The target was a DUF1798 family protein from Bacillaceae: MDNHKQLRFLSLTKELRKLTKKMYDFVDIEMTKERYEERFFTEFKPFADEVHYKASEWKELAMEWVDYESPKYIYTMQITNLFDNITGMAITVCQPRARKKNVIETIKSIEYILQTIESQMHVSIEGAGTTCDRS

The starting binder was a nanobody, numbered sequentially along its chain: EVQLVESGGGLVQPGGSLRLSCAASGFTISSYSMAWFRQAPGKEREFVAESYSPNLIFYGASVVGRFTMSRDDSKNTVYLQMNSLRAEDTAVYYCAARKRGAFLTKYEYWGQGTLVTVSS

Backbone model:
Amino acid sequence: MDNHKQLRFLSLTKELRKLTKKMYDFVDIEMTKERYEERFFTEFKPFADEVHYKASEWKELAMEWVDYESPKYIYTMQITNLFDNITGMAITVCQPRARKKNVIETIKSIEYILQTIESQMHVSIEGAGTTCDRS
Amino acid sequence: EVQLVESGGGLVQPGGSLRLSCAASGFTISSYSMAWFRQAPGKEREFVAESYSPNLIFYGASVVGRFTMSRDDSKNTVYLQMNSLRAEDTAVYYCAARKRGAFLTKYEYWGQGTLVTVSS
């Protein structure tokens, strides 16, 4: 996996973590039909679209990263499951009838997996001379 | 030539149901996000529903709980099942497509529309 792809993958992972944290803001809203209608085009649809767009590119890079770097305890099935969960949750948190308990648990799972993936990334900006630091 | 052709519109009483179809040609919907829009006379076009994939569908507030969107990628067709219809659902309904995962909100292809009239 070349350096520009590694940097893009890291950037997208950080962006998805940020978008995942924003999901809590939507969970806290008591979603009435009127509130959903008022904020749909300005907030909810753009948010779901942004998550889907970024997660789609992220998934392609993450699959390549798993194949090329063989990270510990991270497999292609977990990448697929994360993609399905994050894109589905971006819609679920915006719509009426969200079940808060299960939604919060799913958001926490997404955060944990993204954090774990980010912690295993080794960005080789310079290549030679980089000391191994596995933090 | 790319075309989206809607069908299934018509006259229906309040509380009734209709099913719309949108047949795509000139491209394969499997790599596209497919959407329904509607436009009532004198009003701006309104988002109805979007299927990002067969199992990932986002509904507009005015239709959620009453309308169900589906797609059949093998038939290159999308559907809109409209239940509990109301007078305010009267509009021309349009099918639209954009690349799956596209960040831009611009839809690349549009159908000509099918008229749905809900009246007593």

All structures and binding outcomes were computed, not measured.

The first mutant combined Tyr52Phe in CDR2 with Phe103Val in CDR3. Relative to the incumbent, then the starting design, it was predicted to be a far poorer binder. Binder Tyr52 had hydrogen-bonded to target Lys45 and Asp49 and lain against His52 and Ile91, while Phe103 had rested on target Glu50 and Tyr53. The mutant could not be placed reliably. Losing either the tyrosine hydroxyl or the CDR3 ring might have been responsible.

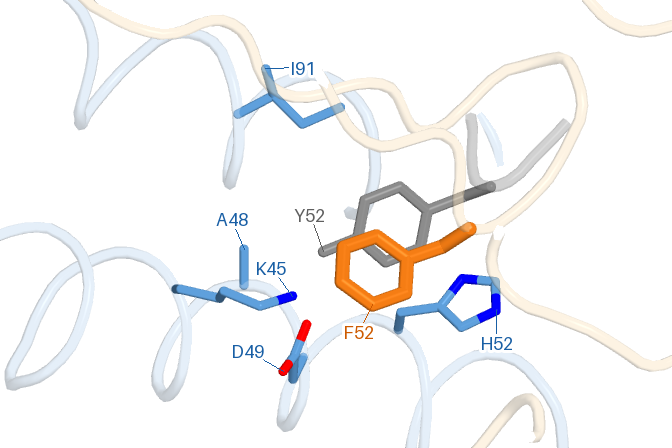
Tyr52Phe near target Lys45, Asp49 and His52, with the old side chain gray, the new one orange and target residues blue. The close-ups each come from a single predicted structure, whose polar contacts are dashed; the description keeps to bonds found in a majority of the models.

The Glu50Trp and Phe58Leu mutant, altered in CDR2, was expected to bind far less tightly than the incumbent. Binder Glu50 had formed a salt bridge with target Lys45, and Phe58 had filled a largely hydrophobic patch including target Tyr36, Phe40, Phe44 and Ile91. No dependable complex emerged. Tryptophan replaced a charge partner with bulk and leucine reduced the side chain on the patch, but their effects could not be separated.

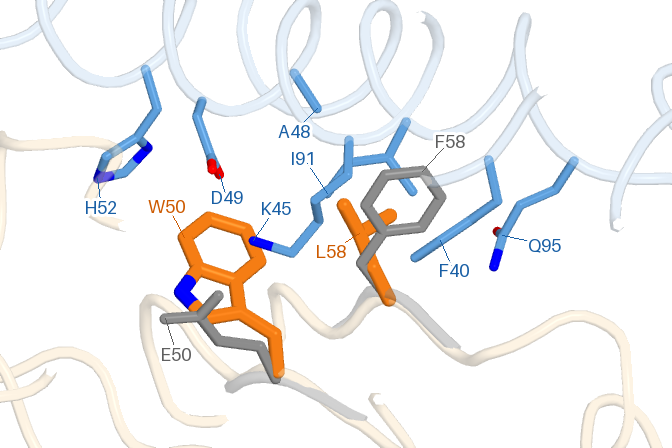
Glu50Trp and Phe58Leu near target Phe40, Lys45 and Ile91.

Tyr52Asn, if tested, was predicted to come out far behind the incumbent. Its placement on the target was uncertain. Asparagine can form hydrogen bonds, but was probably too short to reach target Lys45 and Asp49 as tyrosine had, and offered no ring to His52 and Ile91.

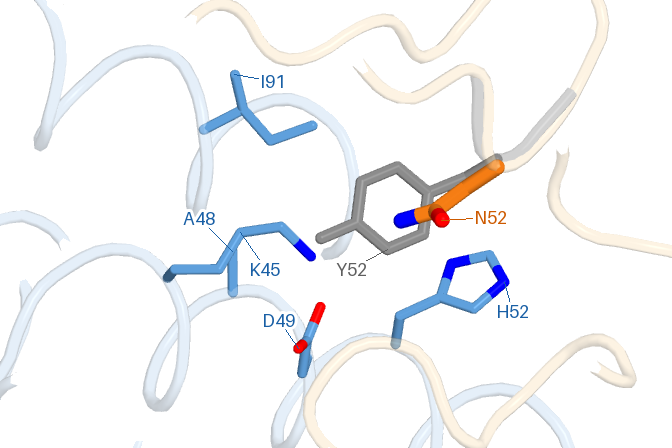
Tyr52Asn near target Lys45, Asp49, His52 and Ile91.

Against the target, the form carrying Tyr52Arg and the CDR2 mutation Leu56Val performed far worse than the incumbent in prediction. Binder Leu56 had leaned on target Thr87 and Ile91, but the mutant's contacts could not be trusted. Arginine might in principle have paired with target Asp49, though it would also have brought positive charge near Lys45. The shorter valine remained another possible cause.

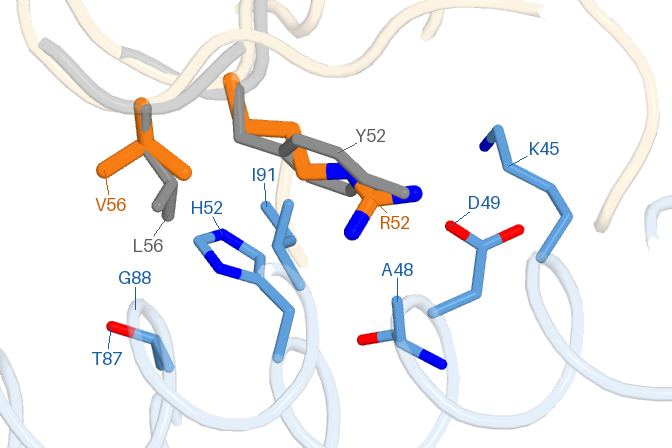
Tyr52Arg and Leu56Val near target Lys45, Asp49, Thr87 and Ile91.

Relative to the incumbent, Tyr52Ser made the nanobody a much poorer predicted binder. It yielded no reliable binding mode. Serine kept a hydroxyl but held it close to the backbone, suggesting that this site also needed tyrosine's reach and ring surface.

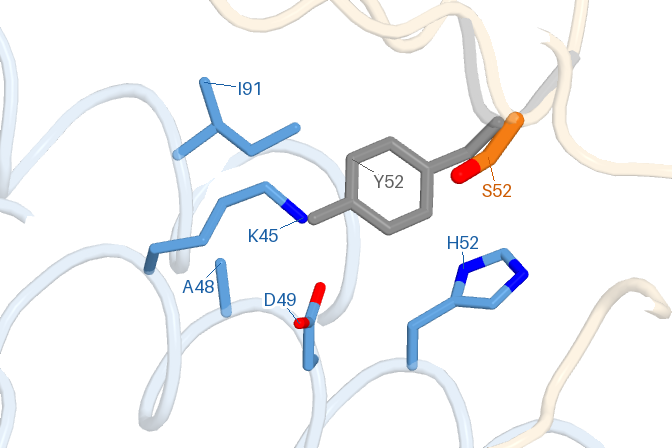
Tyr52Ser near target Lys45, Asp49 and His52.

The Leu56Met and Tyr59Gly mutant was expected to bind about as well as the incumbent. Binder Met56 only grazed target Ile91, where leucine had packed against it and Thr87. In the same CDR, Tyr59 had made a backbone hydrogen bond to target Tyr36, whereas Gly59 merely brushed Tyr36 and Phe40. Neither original side chain therefore seemed essential. The starting design stayed the incumbent.

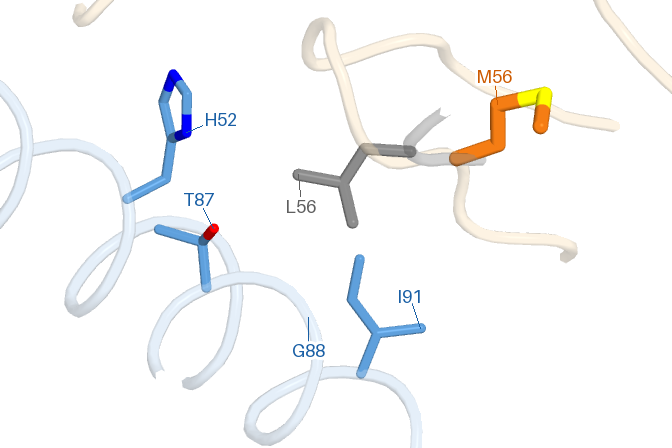
Leu56Met near target Thr87 and Ile91.

Glu50Leu with Leu56Ala was forecast to finish behind the incumbent in a test. The model left its position in doubt. Leucine could not preserve the salt bridge to target Lys45, and alanine offered little surface to Thr87 and Ile91. Since weaker packing at binder position 56 had just been tolerated, the lost charge was the likelier cause, although it was not isolated.

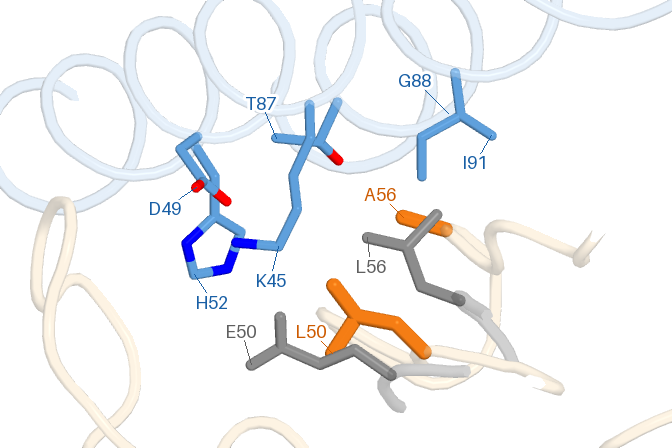
Glu50Leu and Leu56Ala near target Lys45, Thr87 and Ile91.

Against the target, the form with Arg100Leu and Ala102Ser in CDR3 performed better than the incumbent in the model. Binder Arg100 had only skimmed target His52, whereas Leu100 settled against it. Ser102, like alanine, made marginal contact with target Tyr53. A nonpolar side chain on the histidine ring was a plausible source of the gain, but the mutations were not tried separately. Both were carried forward.

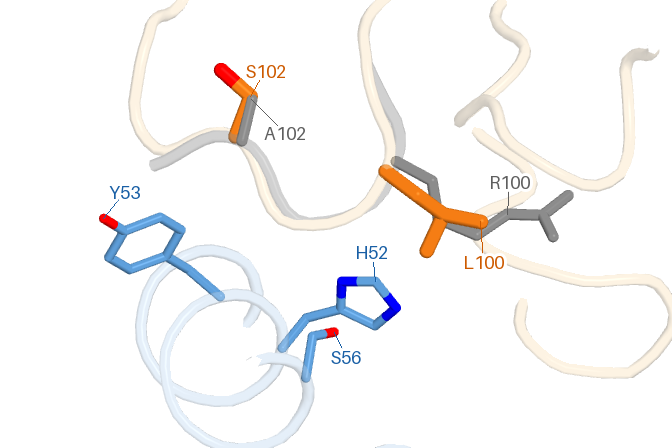
Arg100Leu and Ala102Ser near target His52 and Tyr53.

Relative to this new incumbent, Tyr52Val gave a far poorer predicted binder. No credible arrangement was found. Valine could not supply the hydrogen bonds to target Lys45 and Asp49, and was probably too small to cover His52 and Ile91. A small nonpolar replacement thus served no better than the small polar ones.

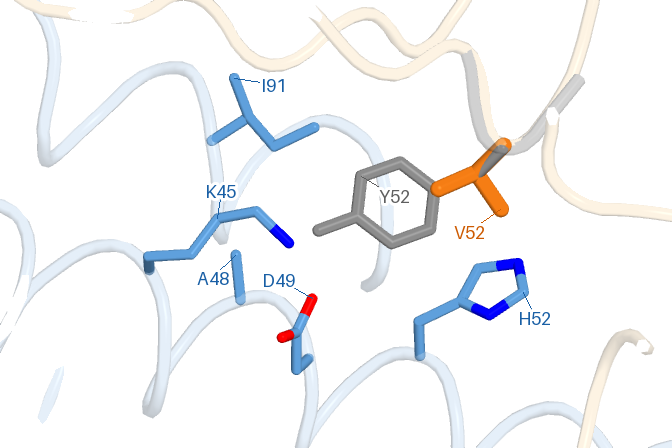
Tyr52Val near target Lys45, Asp49, His52 and Ile91.

The Tyr52Trp and Leu100Phe mutant was expected to bind much more weakly than the incumbent. Both original binder residues had lain against target His52, and the mutant's geometry was unresolved. Larger rings may have crowded that histidine, and tryptophan lacked the hydroxyl suited to bridging target Lys45 and Asp49. Either mutation could have contributed.

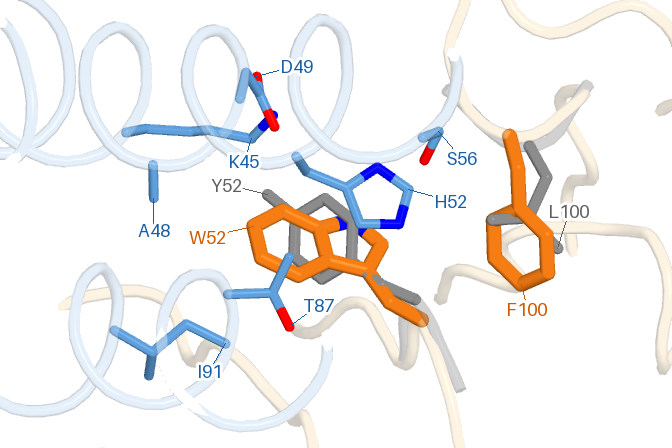
Tyr52Trp and Leu100Phe near target Lys45, Asp49 and His52.

If tested, Leu56Ser with the CDR3 mutation Gly101Ala was predicted to come out ahead of the incumbent. Binder Ser56 traded leucine's packing for light contact with target His52, Thr87 and Ile91. Ala101 still grazed target Tyr53 but no longer the target's Ser56. Elsewhere, binder Tyr52 gained packing against target Ala48, and Leu100 against Asp49 and Tyr53. The smaller serine may have let the loops seat more closely, or alanine may have stiffened CDR3. Both mutations entered the incumbent.

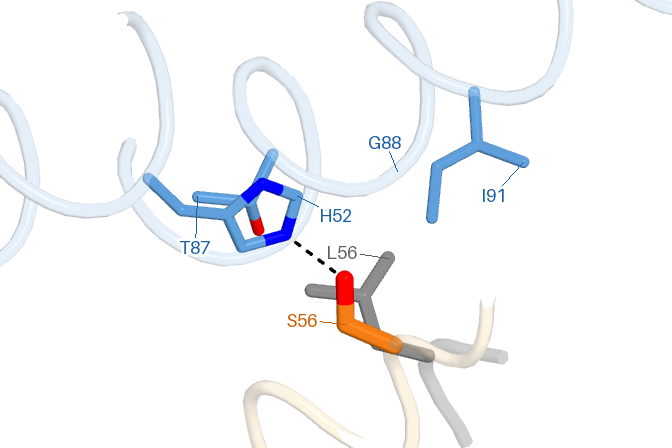
Leu56Ser near target His52, Thr87 and Ile91.

Against the target, the Phe58Glu form had a far worse computed performance than the incumbent. Binder Phe58 had sat among target Tyr36, Phe40, Phe44, Lys45, Ala48, Ile91 and Cys94, and the mutant had no trustworthy fit. Burying a carboxylate in this mostly nonpolar patch probably cost more than the nearby lysine could repay.

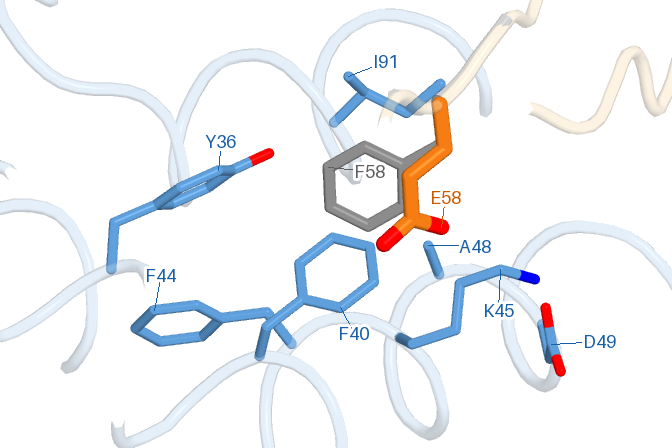
Phe58Glu near target Tyr36, Phe40, Phe44, Lys45 and Ile91.

Relative to the incumbent, Phe58Ile made the nanobody a better predicted binder. Ile58 retained packing against target Phe40, Lys45 and Ile91 but gave up the ring's other contacts, and binder Leu100 lost its packing against target Asp49. These losses did not explain the gain, though a compact, branched hydrophobe may have fitted with less strain. The position evidently did not require a ring, which cast suspicion on Glu50Trp in the earlier pairing with Phe58Leu. Phe58Ile was kept.

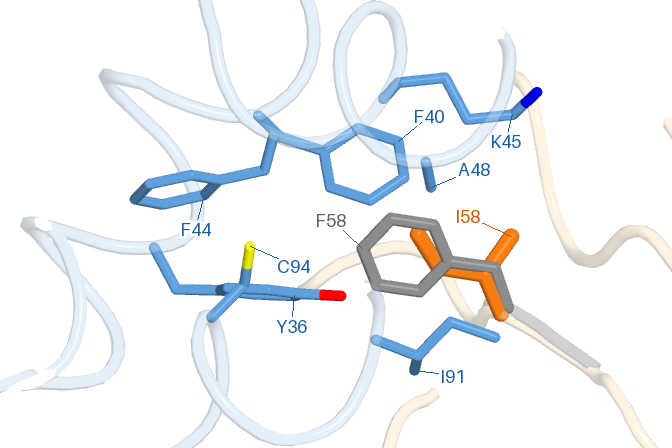
Phe58Ile near target Phe40, Lys45 and Ile91.

The Tyr52Arg and Ser56Tyr mutant was expected to bind far less tightly than the incumbent. In that incumbent, binder Ser56 had hydrogen-bonded to target His52 and rested against it. The mutant could not be positioned with any certainty. Arginine again displaced the hydrogen-bonding tyrosine at position 52, while the new ring at 56 may have been too bulky beside the histidine.

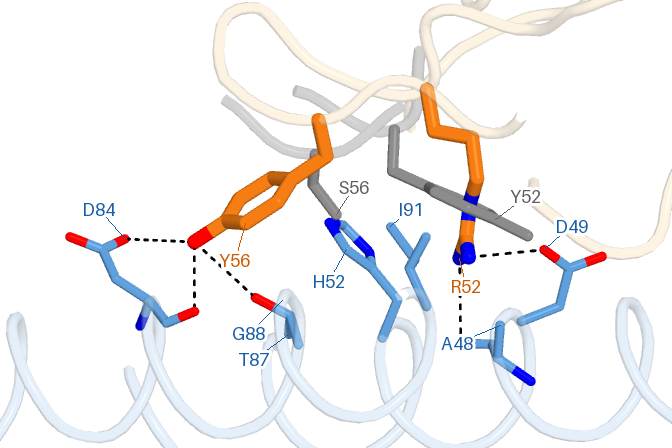
Tyr52Arg and Ser56Tyr near target Asp49, His52 and Ile91.

Glu50Lys with Tyr52Thr was predicted to fall far behind the incumbent if tested. Both original binder residues had engaged target Lys45, and no convincing complex remained. Lysine would have relieved Glu50's proximity to the like-charged target Asp49, but would also have turned the attraction to Lys45 into repulsion. Threonine probably shared serine's lack of reach.

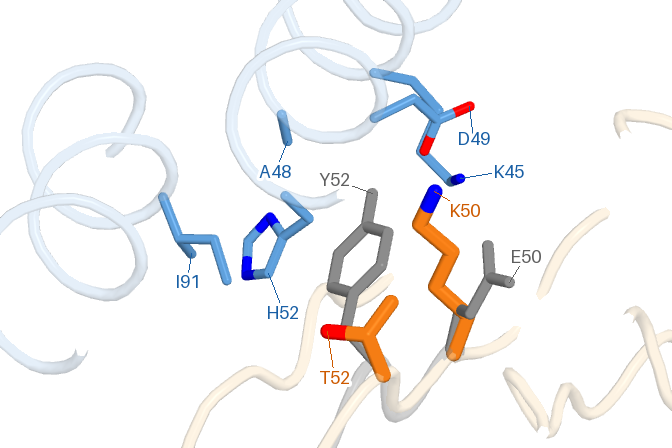
Glu50Lys and Tyr52Thr near target Lys45 and Asp49.

Against the target, the Tyr52Phe and Leu100Asp form performed far worse than the incumbent in prediction. Its binding mode was undetermined. Phenylalanine removed the hydroxyl near target Lys45 and Asp49, while aspartate put a charge where leucine had covered target His52 and Tyr53. Tyr52Phe had now appeared in two poor mutants, which pointed to the hydroxyl without isolating it.

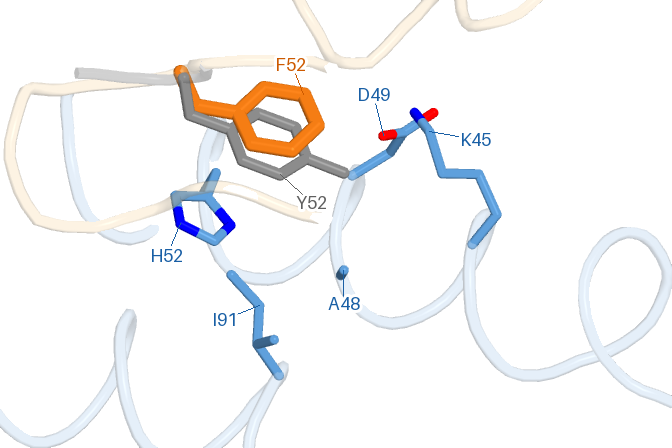
Tyr52Phe near target Lys45, Asp49 and His52.

The best design overall carried Leu56Ser, Phe58Ile, Arg100Leu, Gly101Ala and Ala102Ser. It was predicted to bind far better than the start, with a confidently modelled interface: EVQLVESGGGLVQPGGSLRLSCAASGFTISSYSMAWFRQAPGKEREFVAESYSPNSIIYGASVVGRFTMSRDDSKNTVYLQMNSLRAEDTAVYYCAARKLASFLTKYEYWGQGTLVTVSS

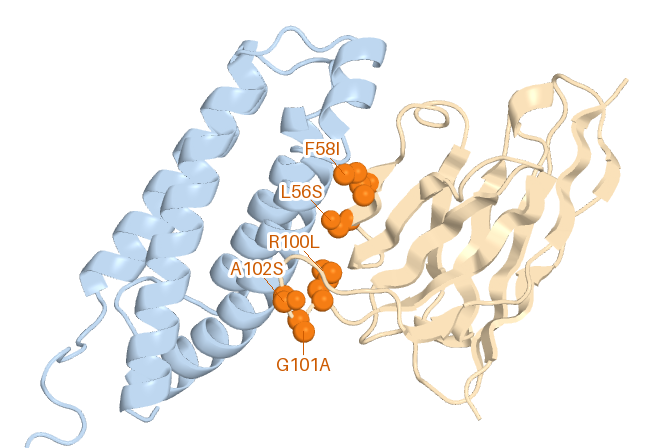
The final complex, with the target pale blue, the binder pale orange and side chains differing from the start as orange spheres.

The predictions favored, above all, tyrosine at binder position 52, hydrogen-bonding to target Lys45 and Asp49 while lying against Ala48, His52 and Ile91. Every mutant lacking it fared far worse, including the single changes to asparagine, serine and valine. They also favored keeping binder Glu50 opposite target Lys45, although its replacements always came with other mutations.

The target patch around Phe40 and Ile91 preferred a hydrophobe at binder position 58, with isoleucine ahead of phenylalanine and glutamate strongly disfavored. Target His52 was best served by a small polar serine at binder position 56 and by leucine at 100, which also covered target Tyr53. Each arrived with a partner mutation, Gly101Ala and Ala102Ser respectively, so the evidence supported keeping them as pairs.

The final model also retained binder Phe47 against target Phe40, Phe41 and Lys45, Ala61 against Tyr36 and Glu37, and a salt bridge from Arg98 to Asp49, none of them probed by mutation. Binder Phe103 now lay on target Pro46, and Tyr59 kept its backbone bond to target Tyr36, though its side chain seemed dispensable. The predictions argued against replacing binder Tyr52 or putting an acid at 58 and, less certainly, against removing the acid at 50, adding a ring at 56, or placing a ring or an acid at 100.